# Designing a minibinder against a CheW-like domain

This site asks a binder to cover exposed hydrophobic side chains while satisfying the hydroxyls, charges and loop backbone that lie between them. The target is a CheW-like domain-containing protein from Leptolyngbyaceae, and the binder is a helical protein of 92 residues.

Target sequence: MLSFYLSPQIQAVIPIQGLIKVMTLETSSLTSIPDVLQVVMGLYSYGGDIVWIVDLPYLLNLTPLYLTNTRQLCSIFILREDHQTIGFAVPEIGQILTLKESQLHRDYTNPSSRQFSWCIDGIYTTATATMARIQRKKIFELLKIREMAF

Starting binder: SIRAKIREAFRLLFDLQDIVQEGEPDSVFADLMEEIIRRIAELLRLARTPQDKKRVSDKIRIAGEALDKYIREYGSEGVAYFRDRIEELRRQ

Computed backbone of the complex, before any changes:
Amino acid sequence: MLSFYLSPQIQAVIPIQGLIKVMTLETSSLTSIPDVLQVVMGLYSYGGDIVWIVDLPYLLNLTPLYLTNTRQLCSIFILREDHQTIGFAVPEIGQILTLKESQLHRDYTNPSSRQFSWCIDGIYTTATATMARIQRKKIFELLKIREMAF
Amino acid sequence: SIRAKIREAFRLLFDLQDIVQEGEPDSVFADLMEEIIRRIAELLRLARTPQDKKRVSDKIRIAGEALDKYIREYGSEGVAYFRDRIEELRRQ
């Protein structure tokens, strides 16, 4: 599981299957595309590959990165799912964690994750953190970037 | 509008990426790259704002990276002449 922050108060984890890359970029290095969905921050390219970059907090109805990020840096993790490759920008990327299915609390209600409960299937609680598990399939089903952008 | 032309050129760059990933023949790659270069040349004449100029400059860089990847992965020296075409765009 890859851990990350959606805000200073909200931590999440996502399965690492199909994780291609983790990086930090200057927001200005992204190529903007006119008249696309506001959750789309732009494009990142490397070695002939082009990847859509999505503001994950914004997609989840949280505060967009451009309103809370006073630095010109964003942390990005790139996932491949169902023949789509998408980069997700977040305030901060944490560590890769080994978390057991038996540790997941499925009946948890958390006010801080209420706005994106549609894509959560449980909560992990460690000695230091409470982390929502995101169902990445639901995120990718919502995002049909090439059709939505063009 | 210039915004629509910028969007269409990005769409063609995604199509080029698909061609590179699938390993389509040199003629298919060359036809699309020629169209992309033509549209970039037009955009170089039309872009006025710093933001639009950066979008055009980024397209030139992305097209060059796709060309280099295609040649590297498939040994397609028959399309290497596009390097000069892309370099000419950069000088503008």

Binder helix 1 lies along the target's Pro34, Leu43, Ile50, Trp52 and Phe150. Helix 3 meets the target's Thr31 and Ser32, and the turn between Ser45 and Ile50. Every structure and binding effect described here is a computational prediction, with nothing measured. Each round edits the running best, which at first is the starting binder.

## 1. Arg11Pro

Binder Arg11, in helix 1, rests against target Phe150. In the computational screen, Arg11Pro is predicted to weaken binding greatly. No reliable complex emerges, and the edit is dropped. Proline lacks the amide hydrogen a helix needs, so it probably distorts helix 1 as well as removing the arginine contact.

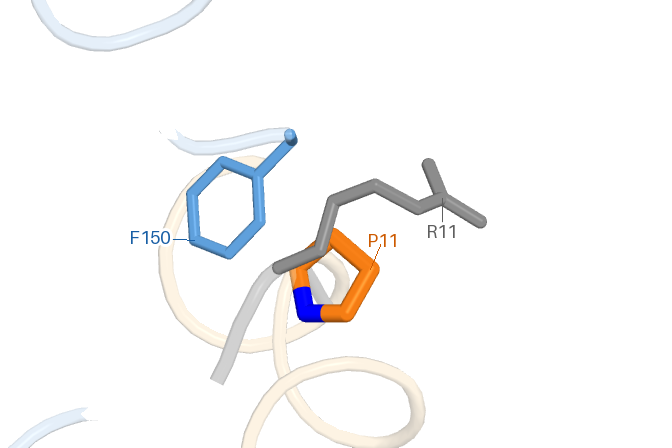
Arg11Pro overlaid on the earlier pose near target Phe150, with the old side chain gray, the new one orange and target residues blue. The close-ups each come from a single predicted structure, whose polar contacts are dashed; a bond that most other predictions lack is treated as absent in the text.

## 2. Arg3Gln

Near the start of helix 1, Arg3 lies against target Pro34 and forms a salt bridge with target Asp35. Arg3Gln likely leaves complex formation about unaffected. Glutamine keeps the Pro34 contact without the salt bridge, suggesting that this ion pair contributes little. The running best retains arginine.

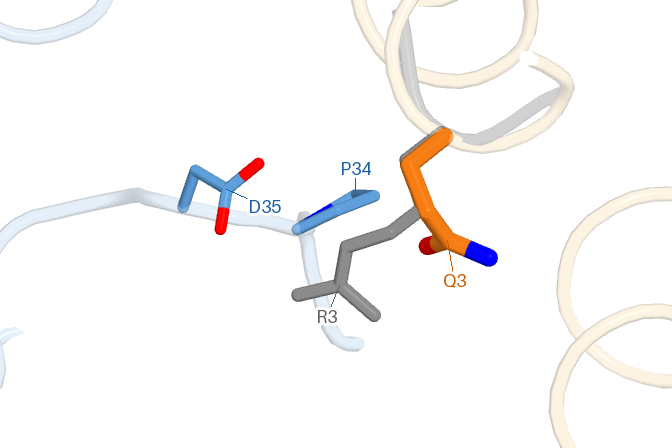
Arg3Gln beside target Pro34 and Asp35.

## 3. Asp58Glu + Lys69Arg

In helix 3, Asp58 touches and hydrogen-bonds to target Thr31, while Lys69 lies on target Gly48 and pairs with target Asp49. Predicted target engagement falls sharply with these edits, and neither is kept. The model finds no dependable pose. Both charges are preserved, so side-chain length or shape may be the problem, but the two effects cannot be separated.

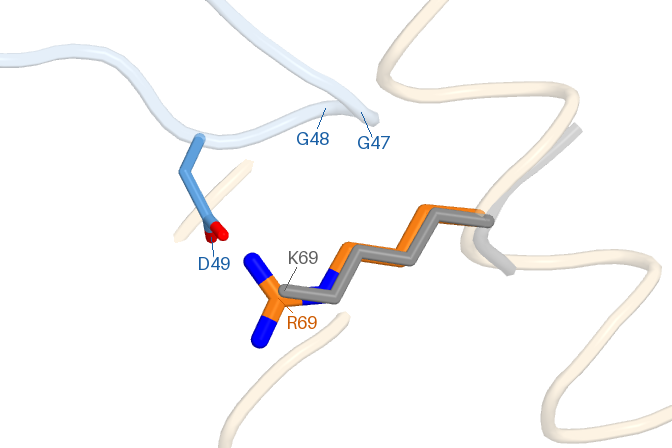
Lys69Arg overlaid on the earlier pose near target Gly47, Gly48 and Asp49.

## 4. Asp58Val

This round changes only Asp58, the partner of target Thr31. The screen predicts much weaker binding for Asp58Val, and aspartate stays. The variant has no convincing placement on the target. Valine cannot hydrogen-bond to the threonine hydroxyl, and its branched side chain suits helices poorly. Taken with round 3, this suggests a preference for a short polar group.

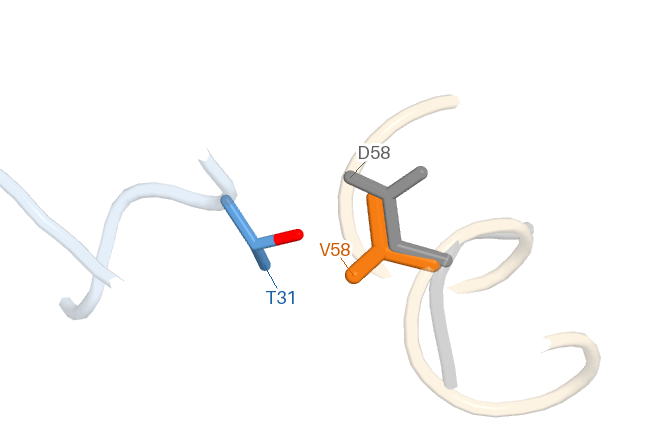
Asp58Val overlaid on the earlier pose near target Thr31.

## 5. Ala66Arg

Ala66, in helix 3, only grazes target Gly48. Ala66Arg likely disfavors complex formation strongly and is set aside. With no trustworthy pose to inspect, one possible explanation is that a long, charged side chain is hard to accommodate against this turn of the target.

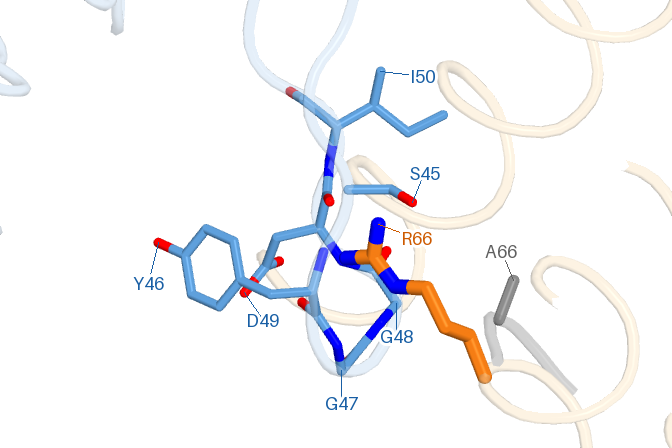
Ala66Arg overlaid on the earlier pose near target residues Ser45 through Ile50.

## 6. Arg3Glu + Arg11Ala

Binder Arg3 contacts target Pro34 and Asp35, and binder Arg11 contacts target Phe150. The computed effect of the pair is a large loss of engagement, so both arginines remain. No well-defined complex is found. Glutamate could repel target Asp35, and alanine would leave Phe150 less covered, but either edit could be responsible.

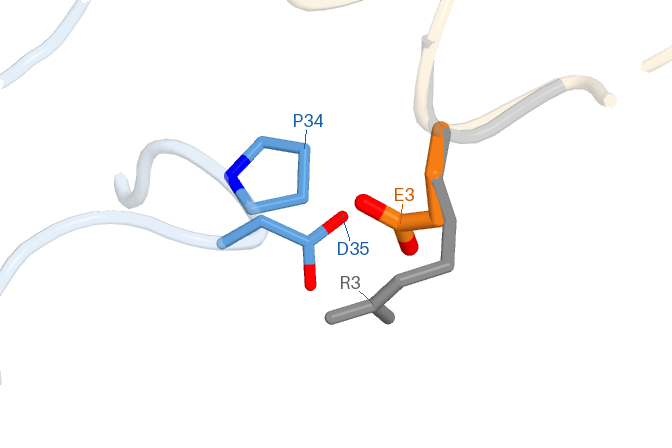
Arg3Glu overlaid on the earlier pose near target Pro34 and Asp35.

## 7. Gln17Glu + Arg55Leu

Gln17, in helix 1, touches target Ile50 and hydrogen-bonds to its backbone. Arg55, in helix 3, bonds to the backbone and side chain of target Ser32 and leans on target Pro34. The screen predicts far weaker binding, and the pair is discarded. The pose becomes uncertain. Both edits remove side-chain hydrogen-bond donors, which may leave target backbone carbonyls unsatisfied, though neither is tested alone.

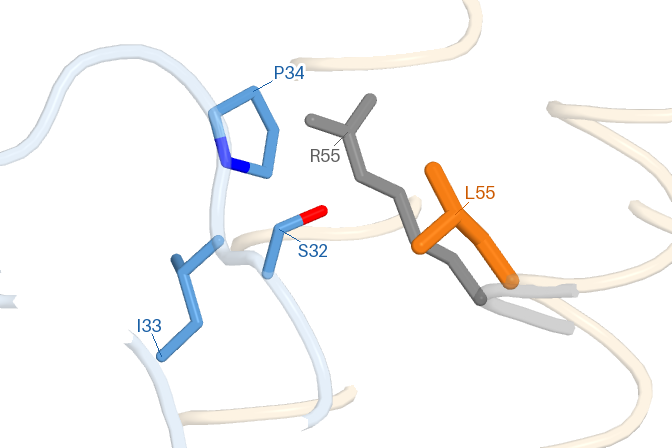
Arg55Leu overlaid on the earlier pose near target Ser32, Ile33 and Pro34.

## 8. Ala66Leu

Binder Ala66 again starts with only a glancing contact to target Gly48. Ala66Leu likely favors complex formation strongly, and the variant becomes the running best. Leucine settles against Gly48, and binder Phe14 gains a contact with target Arg146. Glycine leaves its backbone exposed, and leucine plausibly covers it without the charge and extra length of arginine.

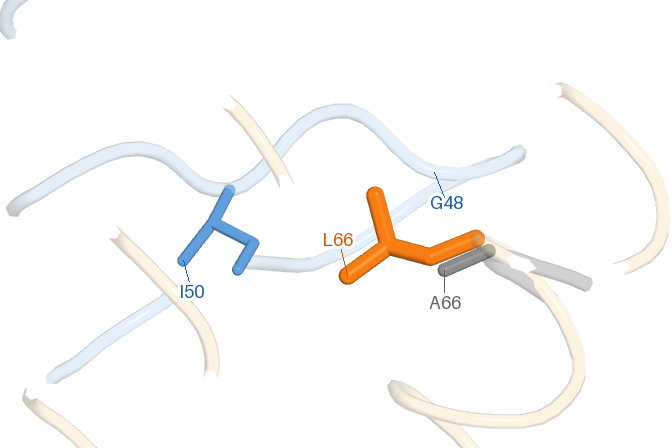
Ala66Leu beside target Gly48 and Ile50.

## 9. Arg11Val + Asp15Ser

In the running best, helix 1 places Arg11 against target Phe150 and Asp15 in a salt bridge with target Arg146. Modelled engagement is greatly reduced, and the edits are not carried forward. No credible pose results. Shorter side chains may lose hold of the target's C-terminal end, and valine and serine both favor helices less than the residues they replace. Their separate costs are unknown.

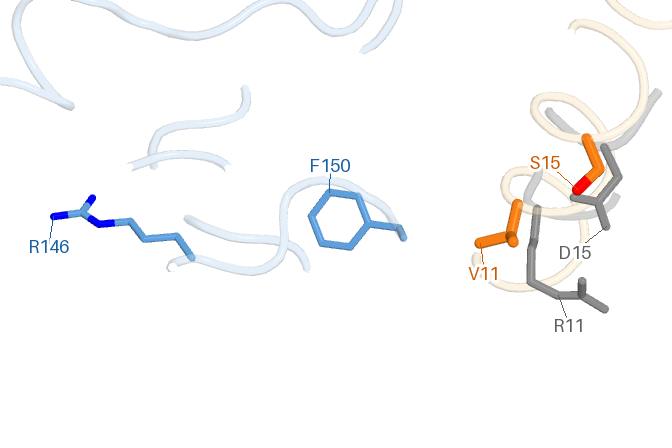
Arg11Val + Asp15Ser beside target Arg146 and Phe150.

## 10. Phe14Asp

Phe14, in helix 1, nestles among target Leu43, Ile50, Trp52, Arg146 and Phe150, and its backbone hydrogen-bonds to Arg146. Phe14Asp is predicted to weaken binding severely, so phenylalanine stays. The model cannot place the variant reliably. Aspartate presumably leaves this largely hydrophobic patch unfilled and is costly to strip of water, even with an arginine nearby.

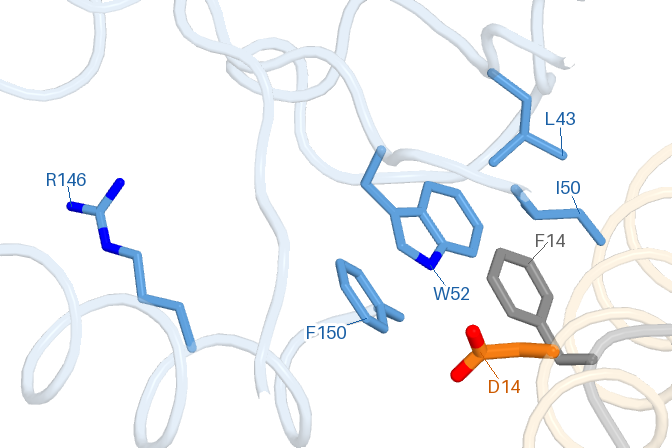
Phe14Asp among target Leu43, Ile50, Trp52, Arg146 and Phe150.

## 11. Arg3Phe + Glu65Asn

Binder Arg3 meets target Pro34 and Asp35. Glu65, in helix 3, hydrogen-bonds to target Ser45 and touches target Gly47. The pair likely disfavors complex formation heavily and is dropped. No secure pose is obtained. Losing the Arg3 salt bridge is tolerated in round 2, so the bulky ring or the shorter reach of asparagine is a more likely cause.

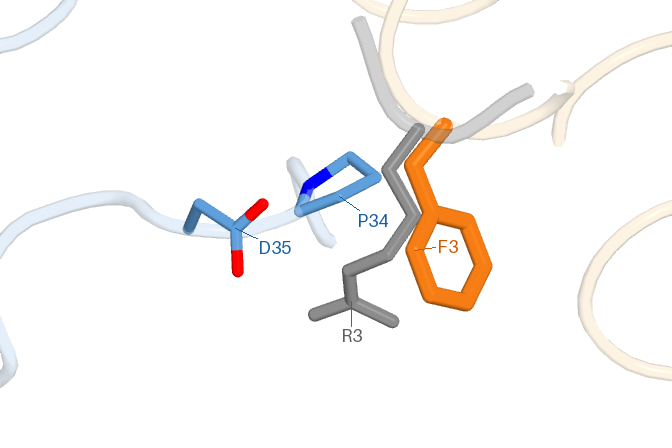
Arg3Phe beside target Pro34 and Asp35.

## 12. Leu13Phe

Leu13, in helix 1, just brushes target Ile50. Predicted engagement with Leu13Phe is far below that of the running best, which keeps leucine. The ring does pack against Ile50, but other contacts shift. Binder Arg7 gains contacts with target Ile33 and Phe150 and a salt bridge with Asp35, while losing target Pro34 and its hydrogen bond to the Ala149 backbone. Binder Phe14 loses its packing against target Arg146. The larger ring may displace helix 1.

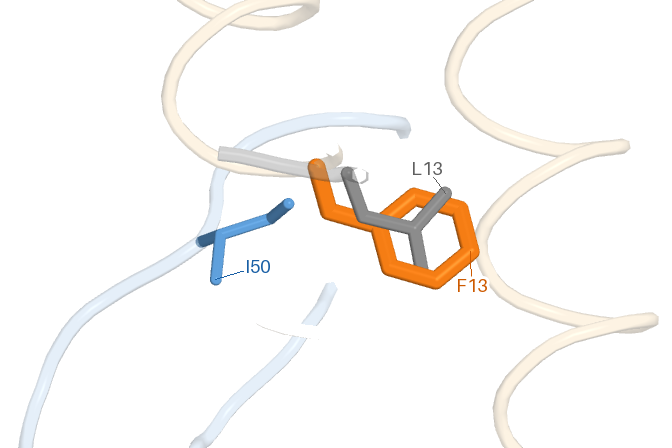
Leu13Phe beside target Ile50.

## 13. Leu66His

Binder Leu66 covers target Gly48. The screen predicts much weaker binding for Leu66His, and leucine is retained. Histidine still touches Gly48 and adds a hydrogen bond to its backbone, but binder Asp18 loses its salt bridge with target Arg146. Alongside the arginine and leucine results, this suggests that nonpolar coverage is worth more here than a polar bond.

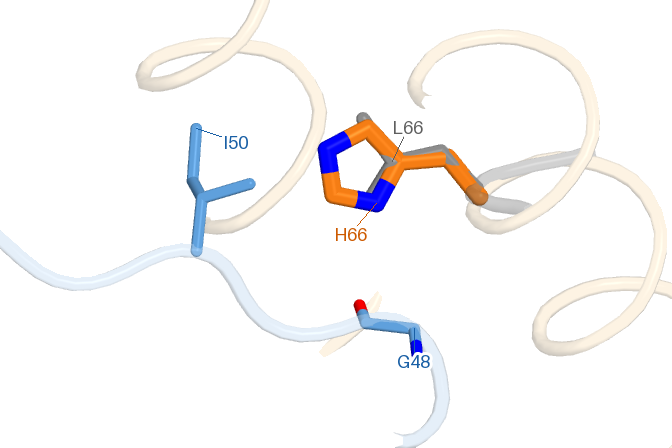
Leu66His beside target Gly48 and Ile50.

## 14. Phe10Ala + Lys59Ala

Phe10, in helix 1, contacts target Thr31, Ile33, Leu43 and Phe150. Lys59, in helix 3, has no persistent partner on the target. The pair likely favors complex formation, and the variant becomes the running best.

Ala10 still touches target Ile33 and Phe150. Binder Arg7 gains target Ile33, and binder Lys54 hydrogen-bonds to the backbone of target Ser28, while binder Phe14 stops packing against target Arg146. Removing the ring may let the helices seat differently, and alanine may stabilize them, but neither edit can be credited alone.

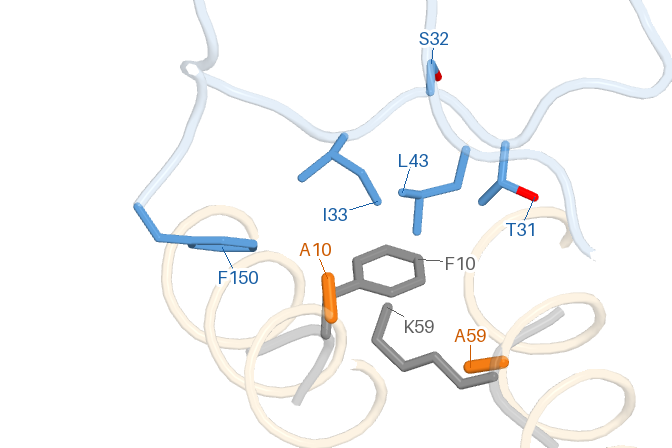
Phe10Ala + Lys59Ala, shown with target Thr31, Ser32, Ile33, Leu43 and Phe150.

## 15. Ile19Ala + Gln21Arg

Late in helix 1, Ile19 makes no lasting target contact, and Gln21 only skims target Asp49. Predicted engagement is comparable to the running best, so neither edit is adopted. Ala19 also lacks a steady contact. Arg21 forms a salt bridge with target Asp49 but approaches target Arg80, and attraction and repulsion may roughly cancel.

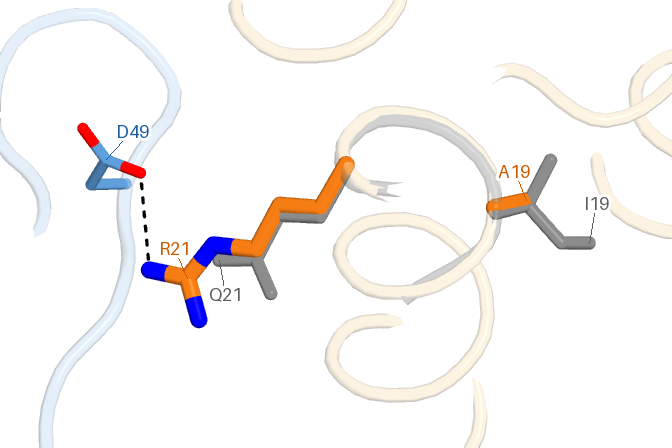
Ile19Ala + Gln21Arg, shown with target Asp49.

## What this target wants from a binder

The best design overall comes from round 14 and carries Phe10Ala + Lys59Ala + Ala66Leu. It has a confidently modelled interface and is predicted to bind far better than the starting binder.

Final binder: SIRAKIREAARLLFDLQDIVQEGEPDSVFADLMEEIIRRIAELLRLARTPQDKKRVSDAIRIAGELLDKYIREYGSEGVAYFRDRIEELRRQ

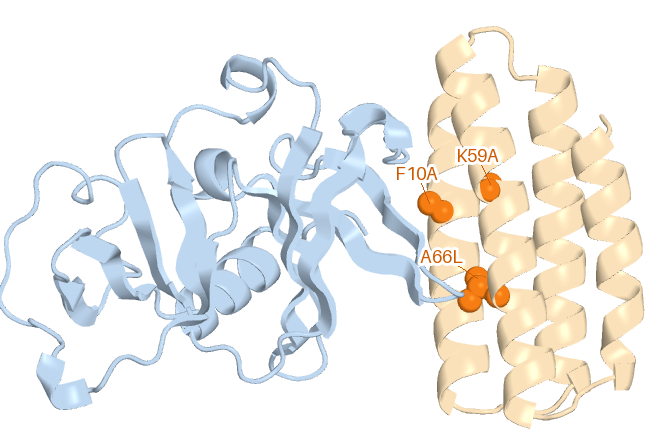
The final complex, with the target pale blue, the binder pale orange and side chains that differ from the start as orange spheres.

The predictions favor a large hydrophobic residue at binder position 14, with phenylalanine covering target Leu43, Ile50, Trp52 and Phe150. At binder position 66, they favor leucine against target Gly48 over alanine, arginine or histidine. Bulk is not useful everywhere: leucine is preferred to phenylalanine at position 13, and alanine suffices at 10, at least alongside Ala59.

Around these contacts, the models favor keeping binder Asp58 for target Thr31 and binder Arg11 against target Phe150. Binder Gln17, Arg55, Glu65 and Lys69 supply polar contacts to target Ile50, Ser32, Ser45 and Asp49, respectively, although the evidence for each comes from paired edits. Binder position 3 accepts either arginine or glutamine.

The predictions argue against proline within helix 1, an acid in the hydrophobic patch, and polar side chains at position 66. They also caution against choosing an edit for its new hydrogen bond or salt bridge without considering the surrounding residues.